Side-chain changes in a minibinder against a C_GCAxxG_C_C family protein

The target is a C_GCAxxG_C_C family protein from an Armatimonadota bacterium.

Target sequence: MPMSDLNAREIALTRFAEKFNCAEAVLLGLAEANGFKCGCIPRIATGFGGGFAGCGEVCGAVAGAVMALGLKFGRERADDLESKSLVSGKVQSLMDAFQEEFGSVLCVDLTGCVTRTPEGMAEAKARDLHNTFCPKFVAFAAEVTQKMIESE

Starting binder: SIAEMRREMRKALRREIVPENREIQRKLRAMERRGGEDPEQDARDAARVAALRAQVRERAALIDLLE

Predicted complex (target, then binder):
């Protein structure tokens, strides 16, 4: 199937399979599906993989989705309180949905691995998390977020 | 429905993984803090981590079967 026929979830999974990290993949999937054009994509997402560069913090798939919500609904002026409130509500809904589905938003809670450490990297590689485990998070974050974009 | 039961079972398994992973990190941090000063406790903690990682892998495999 040509990329032009893929939805955000399918594009995100394709980019993740090309070895972009989870934040980059979700941001690319949502941006490509919705026509968001920015020379900053996916560069602004690179540092968020592995829960902030392997620190086990917020899942990169969630971070990528938050960046995409910013591209669609974000503000450019500090006094635009309506856009600030709208984006905050959508991000909170995304965090709640992800928490309900997976039990945590943190990479370390989901994977058991802090990949900035040698032990965590070895375990992540032994389980092949990129190919066998983390695609679920990429798919879910892209899908839920795409629905939020479409509902406006 | 069967699809709803599968989804709820996957959610339950994923939720069991979170506390297991948190315990793994607690043990690894405790071993690091001791710096090798209690090798018997380090051995017990390492065995517990290995058991927890086996449980996490088993639950992850069960989730895949329910997909």

However plausible they look, all structures and binding effects here are computed, not measured.

The predicted binding call for Asn21His/Arg53Ala is a loss against the parent sequence, meaning the best binder so far. Asn21, in the binder's first helix, hydrogen-bonds to the backbone of target Asp109 and Leu110. Arg53, in its second, bonds to the target's Gly112 backbone and forms salt bridges with Glu119 and Glu123. Alanine can do neither, but the mutant has no reliable pose and either change could be responsible.

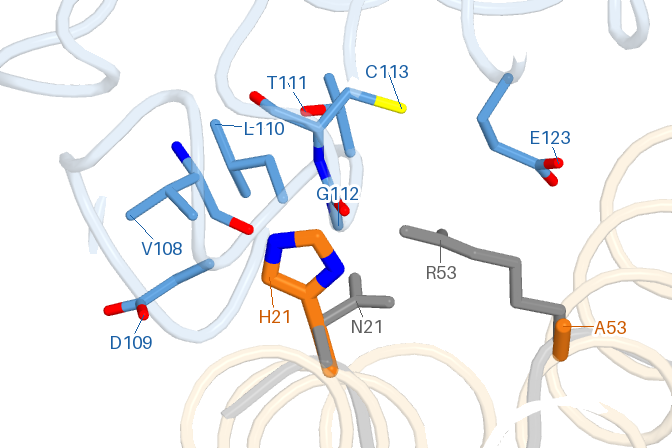
Asn21His/Arg53Ala is overlaid on the parent's pose near target Asp109, Gly112 and Glu123, with old side chains gray, new ones orange and target residues blue. Here and below, any dashes link polar atoms that lie close in one sampled model; the discussion ignores those that don't recur across predictions.

With Leu28His/Glu67Asp, the parent sequence is expected to be roughly matched, and it stays. His28 keeps leucine's packing on target Glu119 and adds a hydrogen bond, while the shorter Asp67 loses a faint touch on target Lys136. Salt bridges from binder Lys11 to target Glu101 and binder Arg53 to target Glu123 also disappear, perhaps offsetting the new bond.

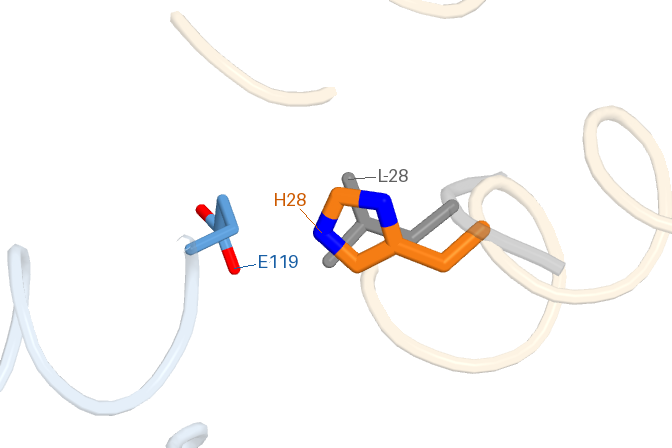
Leu28His is shown with target Glu119.

Arg22Met/Leu28Phe compromises predicted affinity. Arg22, in the first helix, lies against target Asp109 and pairs with its charge. Methionine keeps much of the length but none of the charge, and phenylalanine adds bulk beside target Glu119. No dependable pose emerges to separate these effects.

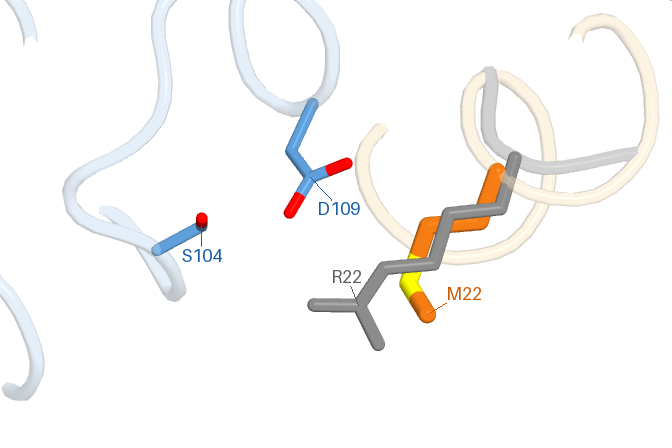
Arg22Met is shown with target Ser104 and Asp109.

Arg22Thr/Ile63Leu also comes out as a predicted loss, with an uncertain pose. Ile63, in the second helix, only grazes target Lys136, so the likelier cause is that short, neutral threonine cannot form the salt bridge to target Asp109.

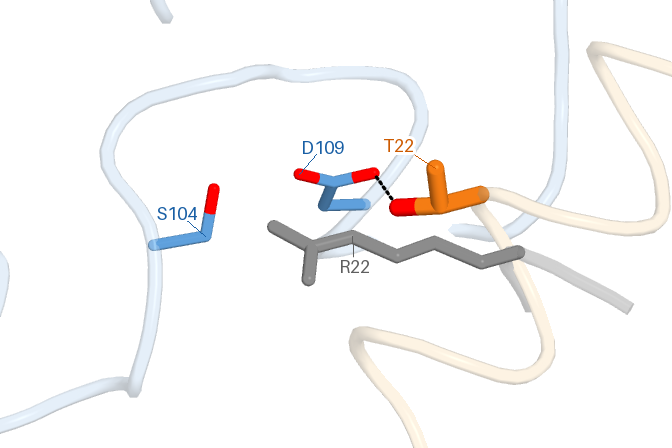
Arg22Thr is shown with target Ser104 and Asp109.

Set against Asn21Trp/Arg53His, the parent sequence remains the better modelled binder. The mutant cannot be placed with confidence. Tryptophan may be too large for asparagine's spot against the target backbone, and histidine is shorter than arginine and mostly uncharged, a poor substitute beside the target's Glu119 and Glu123.

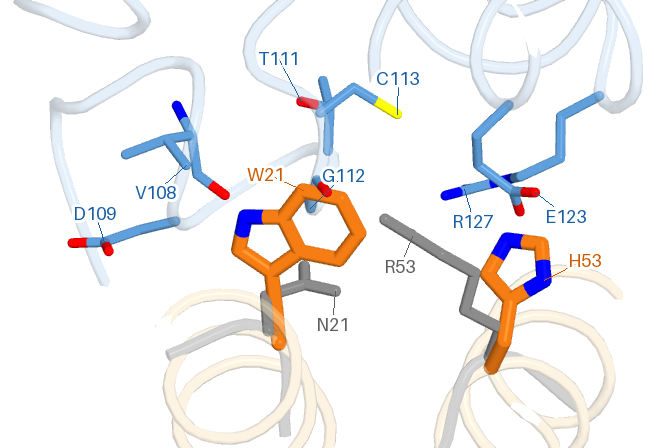
Asn21Trp/Arg53His is overlaid on the parent's pose near target Asp109, Gly112 and Glu123.

Ile24Ala/Leu28Ile lowers predicted affinity. In the first helix, Ile24 brushes target Gly112 and Leu28 rests on target Glu119. Alanine offers less surface and isoleucine branches closer to the backbone, but such modest contacts hardly explain why the pose becomes unreliable.

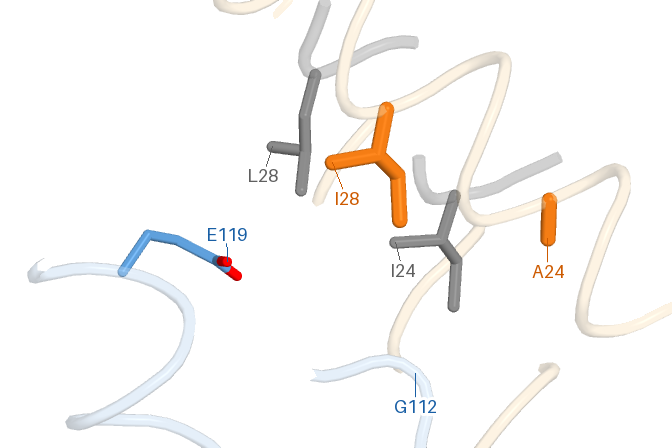
Leu28Ile and Ile24Ala are overlaid on the parent's pose near target Gly112 and Glu119.

For Ile17Val/Leu28Ala, the computed call is a loss, without a trustworthy pose. Ile17 only skims target Asp109 and Leu110, whereas Leu28 packs against target Glu119. Both changes trim the first helix's side chains, so reduced packing is a reasonable guess.

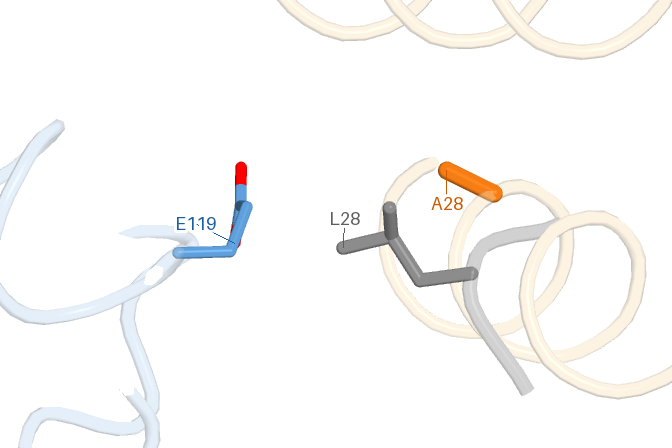
Leu28Ala is overlaid on the parent's pose near target Glu119.

The parent sequence is expected to outperform Asn21Tyr/Leu28Arg. Arginine could in principle pair with target Glu119, but no settled pose supports that. Tyrosine replaces the compact amide that bonds to the target's Asp109 and Leu110 backbone, which may cost more than any new charge pair returns.

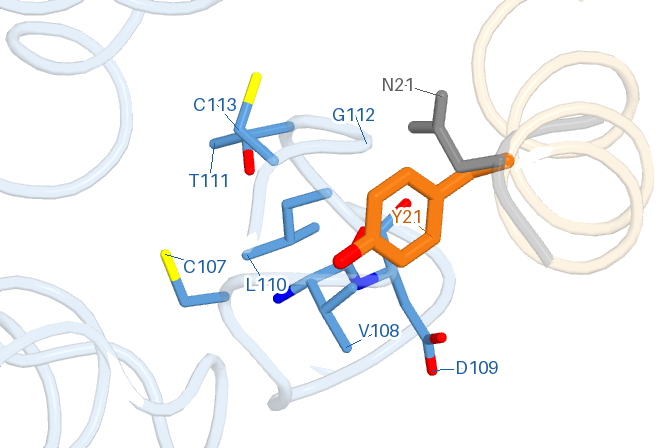
Asn21Tyr is overlaid on the parent's pose near target Asp109, Leu110 and Gly112.

Arg22Ala/Arg53Lys weakens predicted binding and leaves the pose in doubt. Alanine cannot pair with target Asp109. Lysine stays positive but lacks arginine's broad guanidinium group, which can engage target Gly112, Glu119 and Glu123 together. Since both change at once, lysine may or may not suffice by itself.

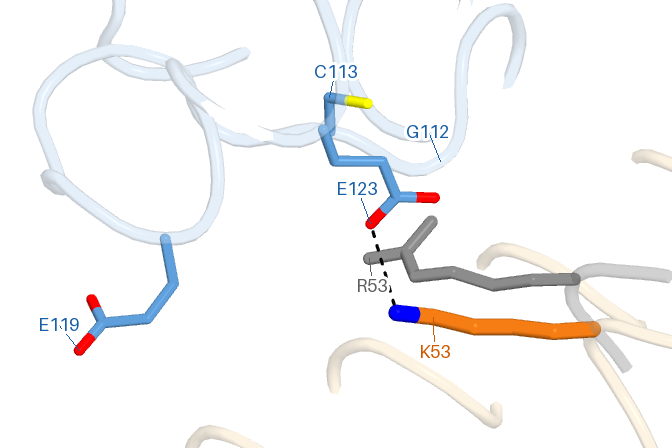
Arg53Lys is shown with target Gly112, Glu119 and Glu123.

The prediction for Gln25Met/Arg53Ser is a loss, and the model finds no convincing placement. Gln25, in the first helix, packs against target Val108 and, like binder Arg53, hydrogen-bonds to the target's Gly112 backbone. Methionine lacks the amide and serine lacks the reach and charge, so that loop probably loses both partners.

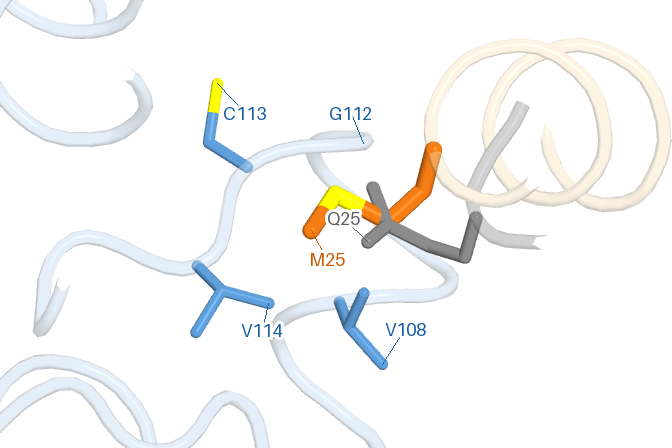
Gln25Met is shown with target Val108 and Gly112.

Arg22Asn/Arg57Met is expected to bind less well than the parent sequence, and its pose is unresolved. Arg57, in the second helix, pairs with target Glu123 but also lies against the like-charged target Arg127. Methionine would relieve that repulsion, yet the mutant gives up the charges for salt bridges to both target Glu123 and Asp109.

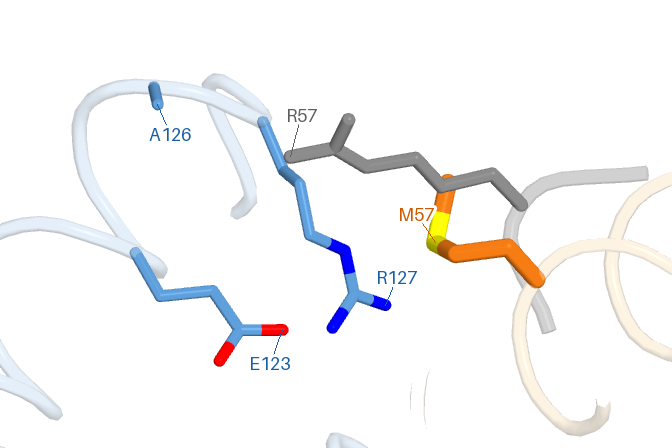
Arg57Met is shown with target Glu123, Ala126 and Arg127.

Val18Arg/Ile24Ser reduces modelled affinity. Val18, in the first helix, nestles against target Gly103, Ser104 and Asp109, where arginine may be too bulky despite the nearby acid. Serine also shortens the side chain that brushes target Gly112. Without a firm pose, crowding is only an inference.

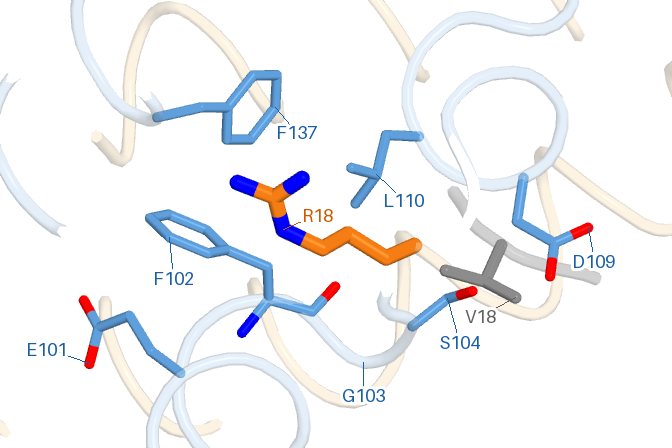
Val18Arg is overlaid on the parent's pose near target Gly103, Ser104 and Asp109.

Asn21Leu/Arg22His is called as a loss in predicted binding, with no credible pose. Leucine is close to asparagine in size, but its side chain cannot hydrogen-bond to the target backbone, and histidine is an unreliable partner for target Asp109. This hints that polar chemistry matters here as well as fit.

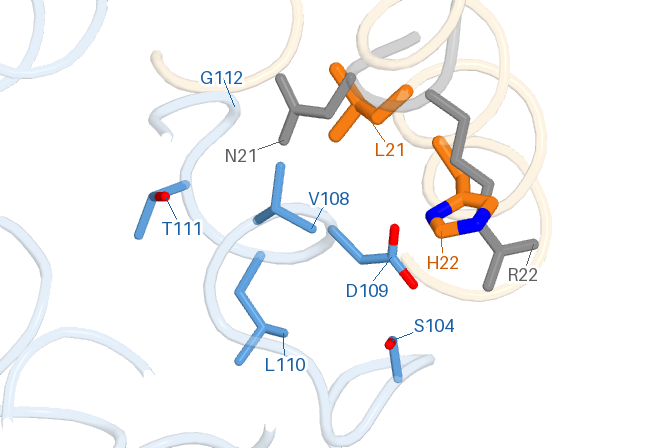
Asn21Leu/Arg22His is overlaid on the parent's pose near target Asp109, Leu110 and Gly112.

Arg7His/Arg14Phe is expected to outperform the parent sequence by a wide margin, and it becomes the new parent. Both changes are in the first helix. Arg7 has no lasting contact, whereas His7 packs against and hydrogen-bonds to target Glu101. Arg14 pairs with that glutamate and touches target Phe102, while Phe14 packs against target Phe102, Phe133 and Phe137. An aromatic ring plausibly suits this hydrophobic patch better than a charged group, though neither change is tested alone.

Elsewhere, binder Lys11 gains packing on target Glu100, and binder Ile63 and Glu67 engage target Lys136 through packing and a salt bridge, respectively. The salt bridges from binder Lys11 to target Glu101 and binder Arg53 to target Glu123 drop out.

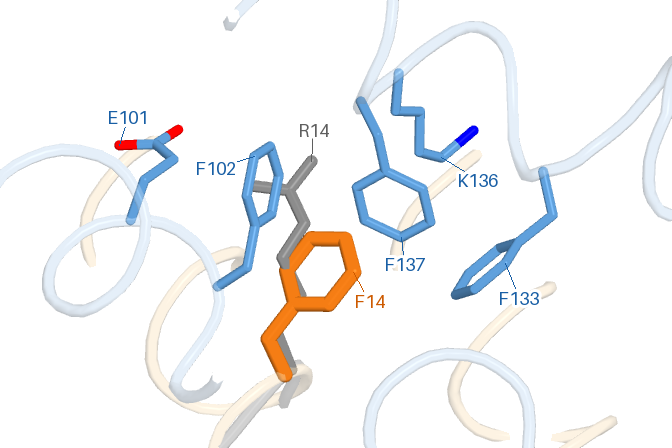
Arg14Phe is shown with target Glu101, Phe102, Phe133 and Phe137.

Arg10Val/Arg53Asp sharply compromises predicted affinity relative to this new parent. Val10, in the first helix, loses arginine's salt bridge to target Glu101. Asp53 abandons the target's Gly112 backbone and Glu119 and puts a negative charge near Glu123, while binder Leu28 loses its packing on target Glu119. Charge reversal beside an acidic patch probably contributes, alongside the lost bridge at position 10.

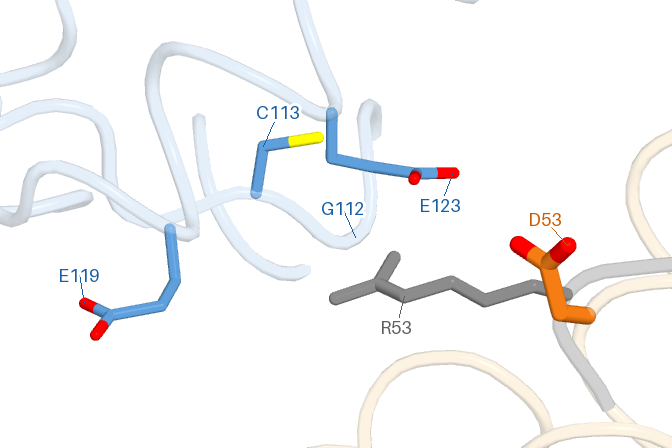
Arg53Asp is shown with target Gly112, Glu119 and Glu123.

The computed call for Lys27Leu/Val49Ile is a gain, and the mutant takes over as the parent sequence. Neither position 27 in the first helix nor 49 in the second holds a steady target contact before or after, so contacts do not explain it. Both new residues favor helices more than or about as much as the old ones, and might steady the binder's fold.

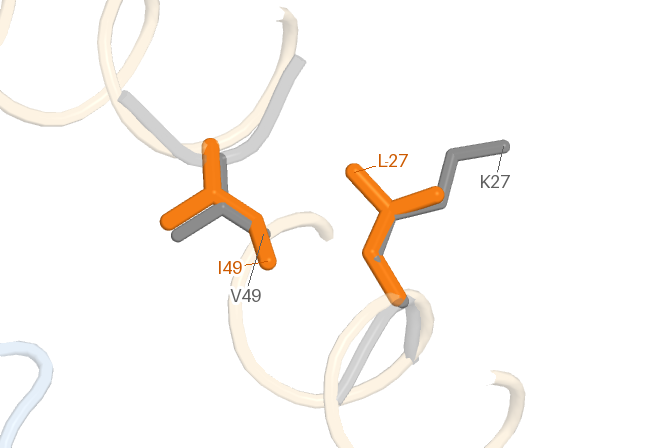
Lys27Leu/Val49Ile is shown with no target residue close enough to draw.

Against Arg22Leu/Leu28Ala, the parent sequence is predicted to remain the better binder, so it is kept. Leu22 still packs against target Asp109 but loses the salt bridge, and Ala28 no longer reaches target Glu119. Both lost interactions may contribute.

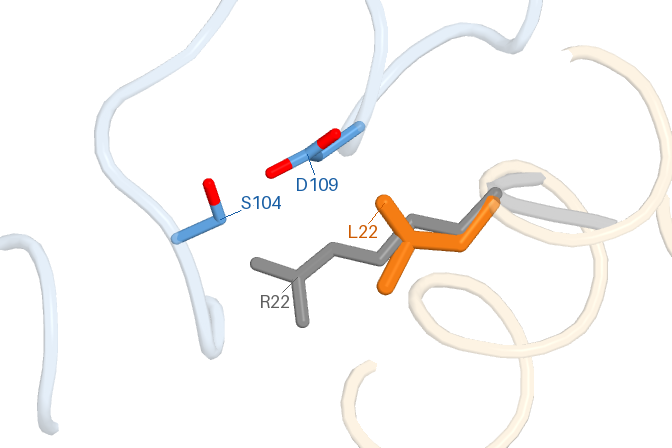
Arg22Leu is shown with target Ser104 and Asp109.

The best design overall carries Arg7His/Arg14Phe/Lys27Leu/Val49Ile. It is predicted to bind far better than the starting binder, with a confidently modelled interface.

Final binder: SIAEMRHEMRKALFREIVPENREIQRLLRAMERRGGEDPEQDARDAARIAALRAQVRERAALIDLLE

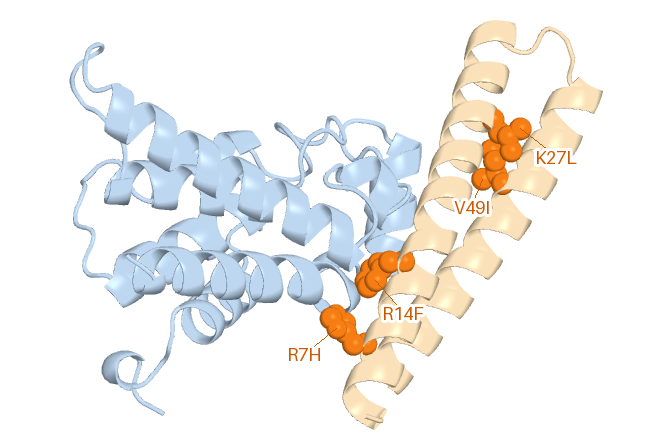
The final complex has the target in pale blue, the binder in pale orange and the changed side chains as orange spheres.

For this target, the predictions favor an aromatic residue at binder position 14 against target Phe102, Phe133 and Phe137, together with a hydrogen-bonding His7 at target Glu101. They favor keeping a compact Val18, the amides of Asn21 and Gln25 for the target backbone from Asp109 to Gly112, and leucine, or possibly histidine, at 28 against target Glu119. Leu27 and Ile49 are favored as a pair despite lying off the interface.

Charges should complement the target: binder Lys11 and Arg15 meet target Glu100, Arg22 meets Asp109, Arg53 meets Glu119 and Glu123, and Arg57 meets Glu123, while binder Asp64 and Glu67 meet target Lys136. The predictions disfavor bulk at 18 or 21, alanine at 28, loss of the arginine at 22 or 53, and especially an acid at 53. Every mutant carries two changes, so these single-position preferences remain inferences.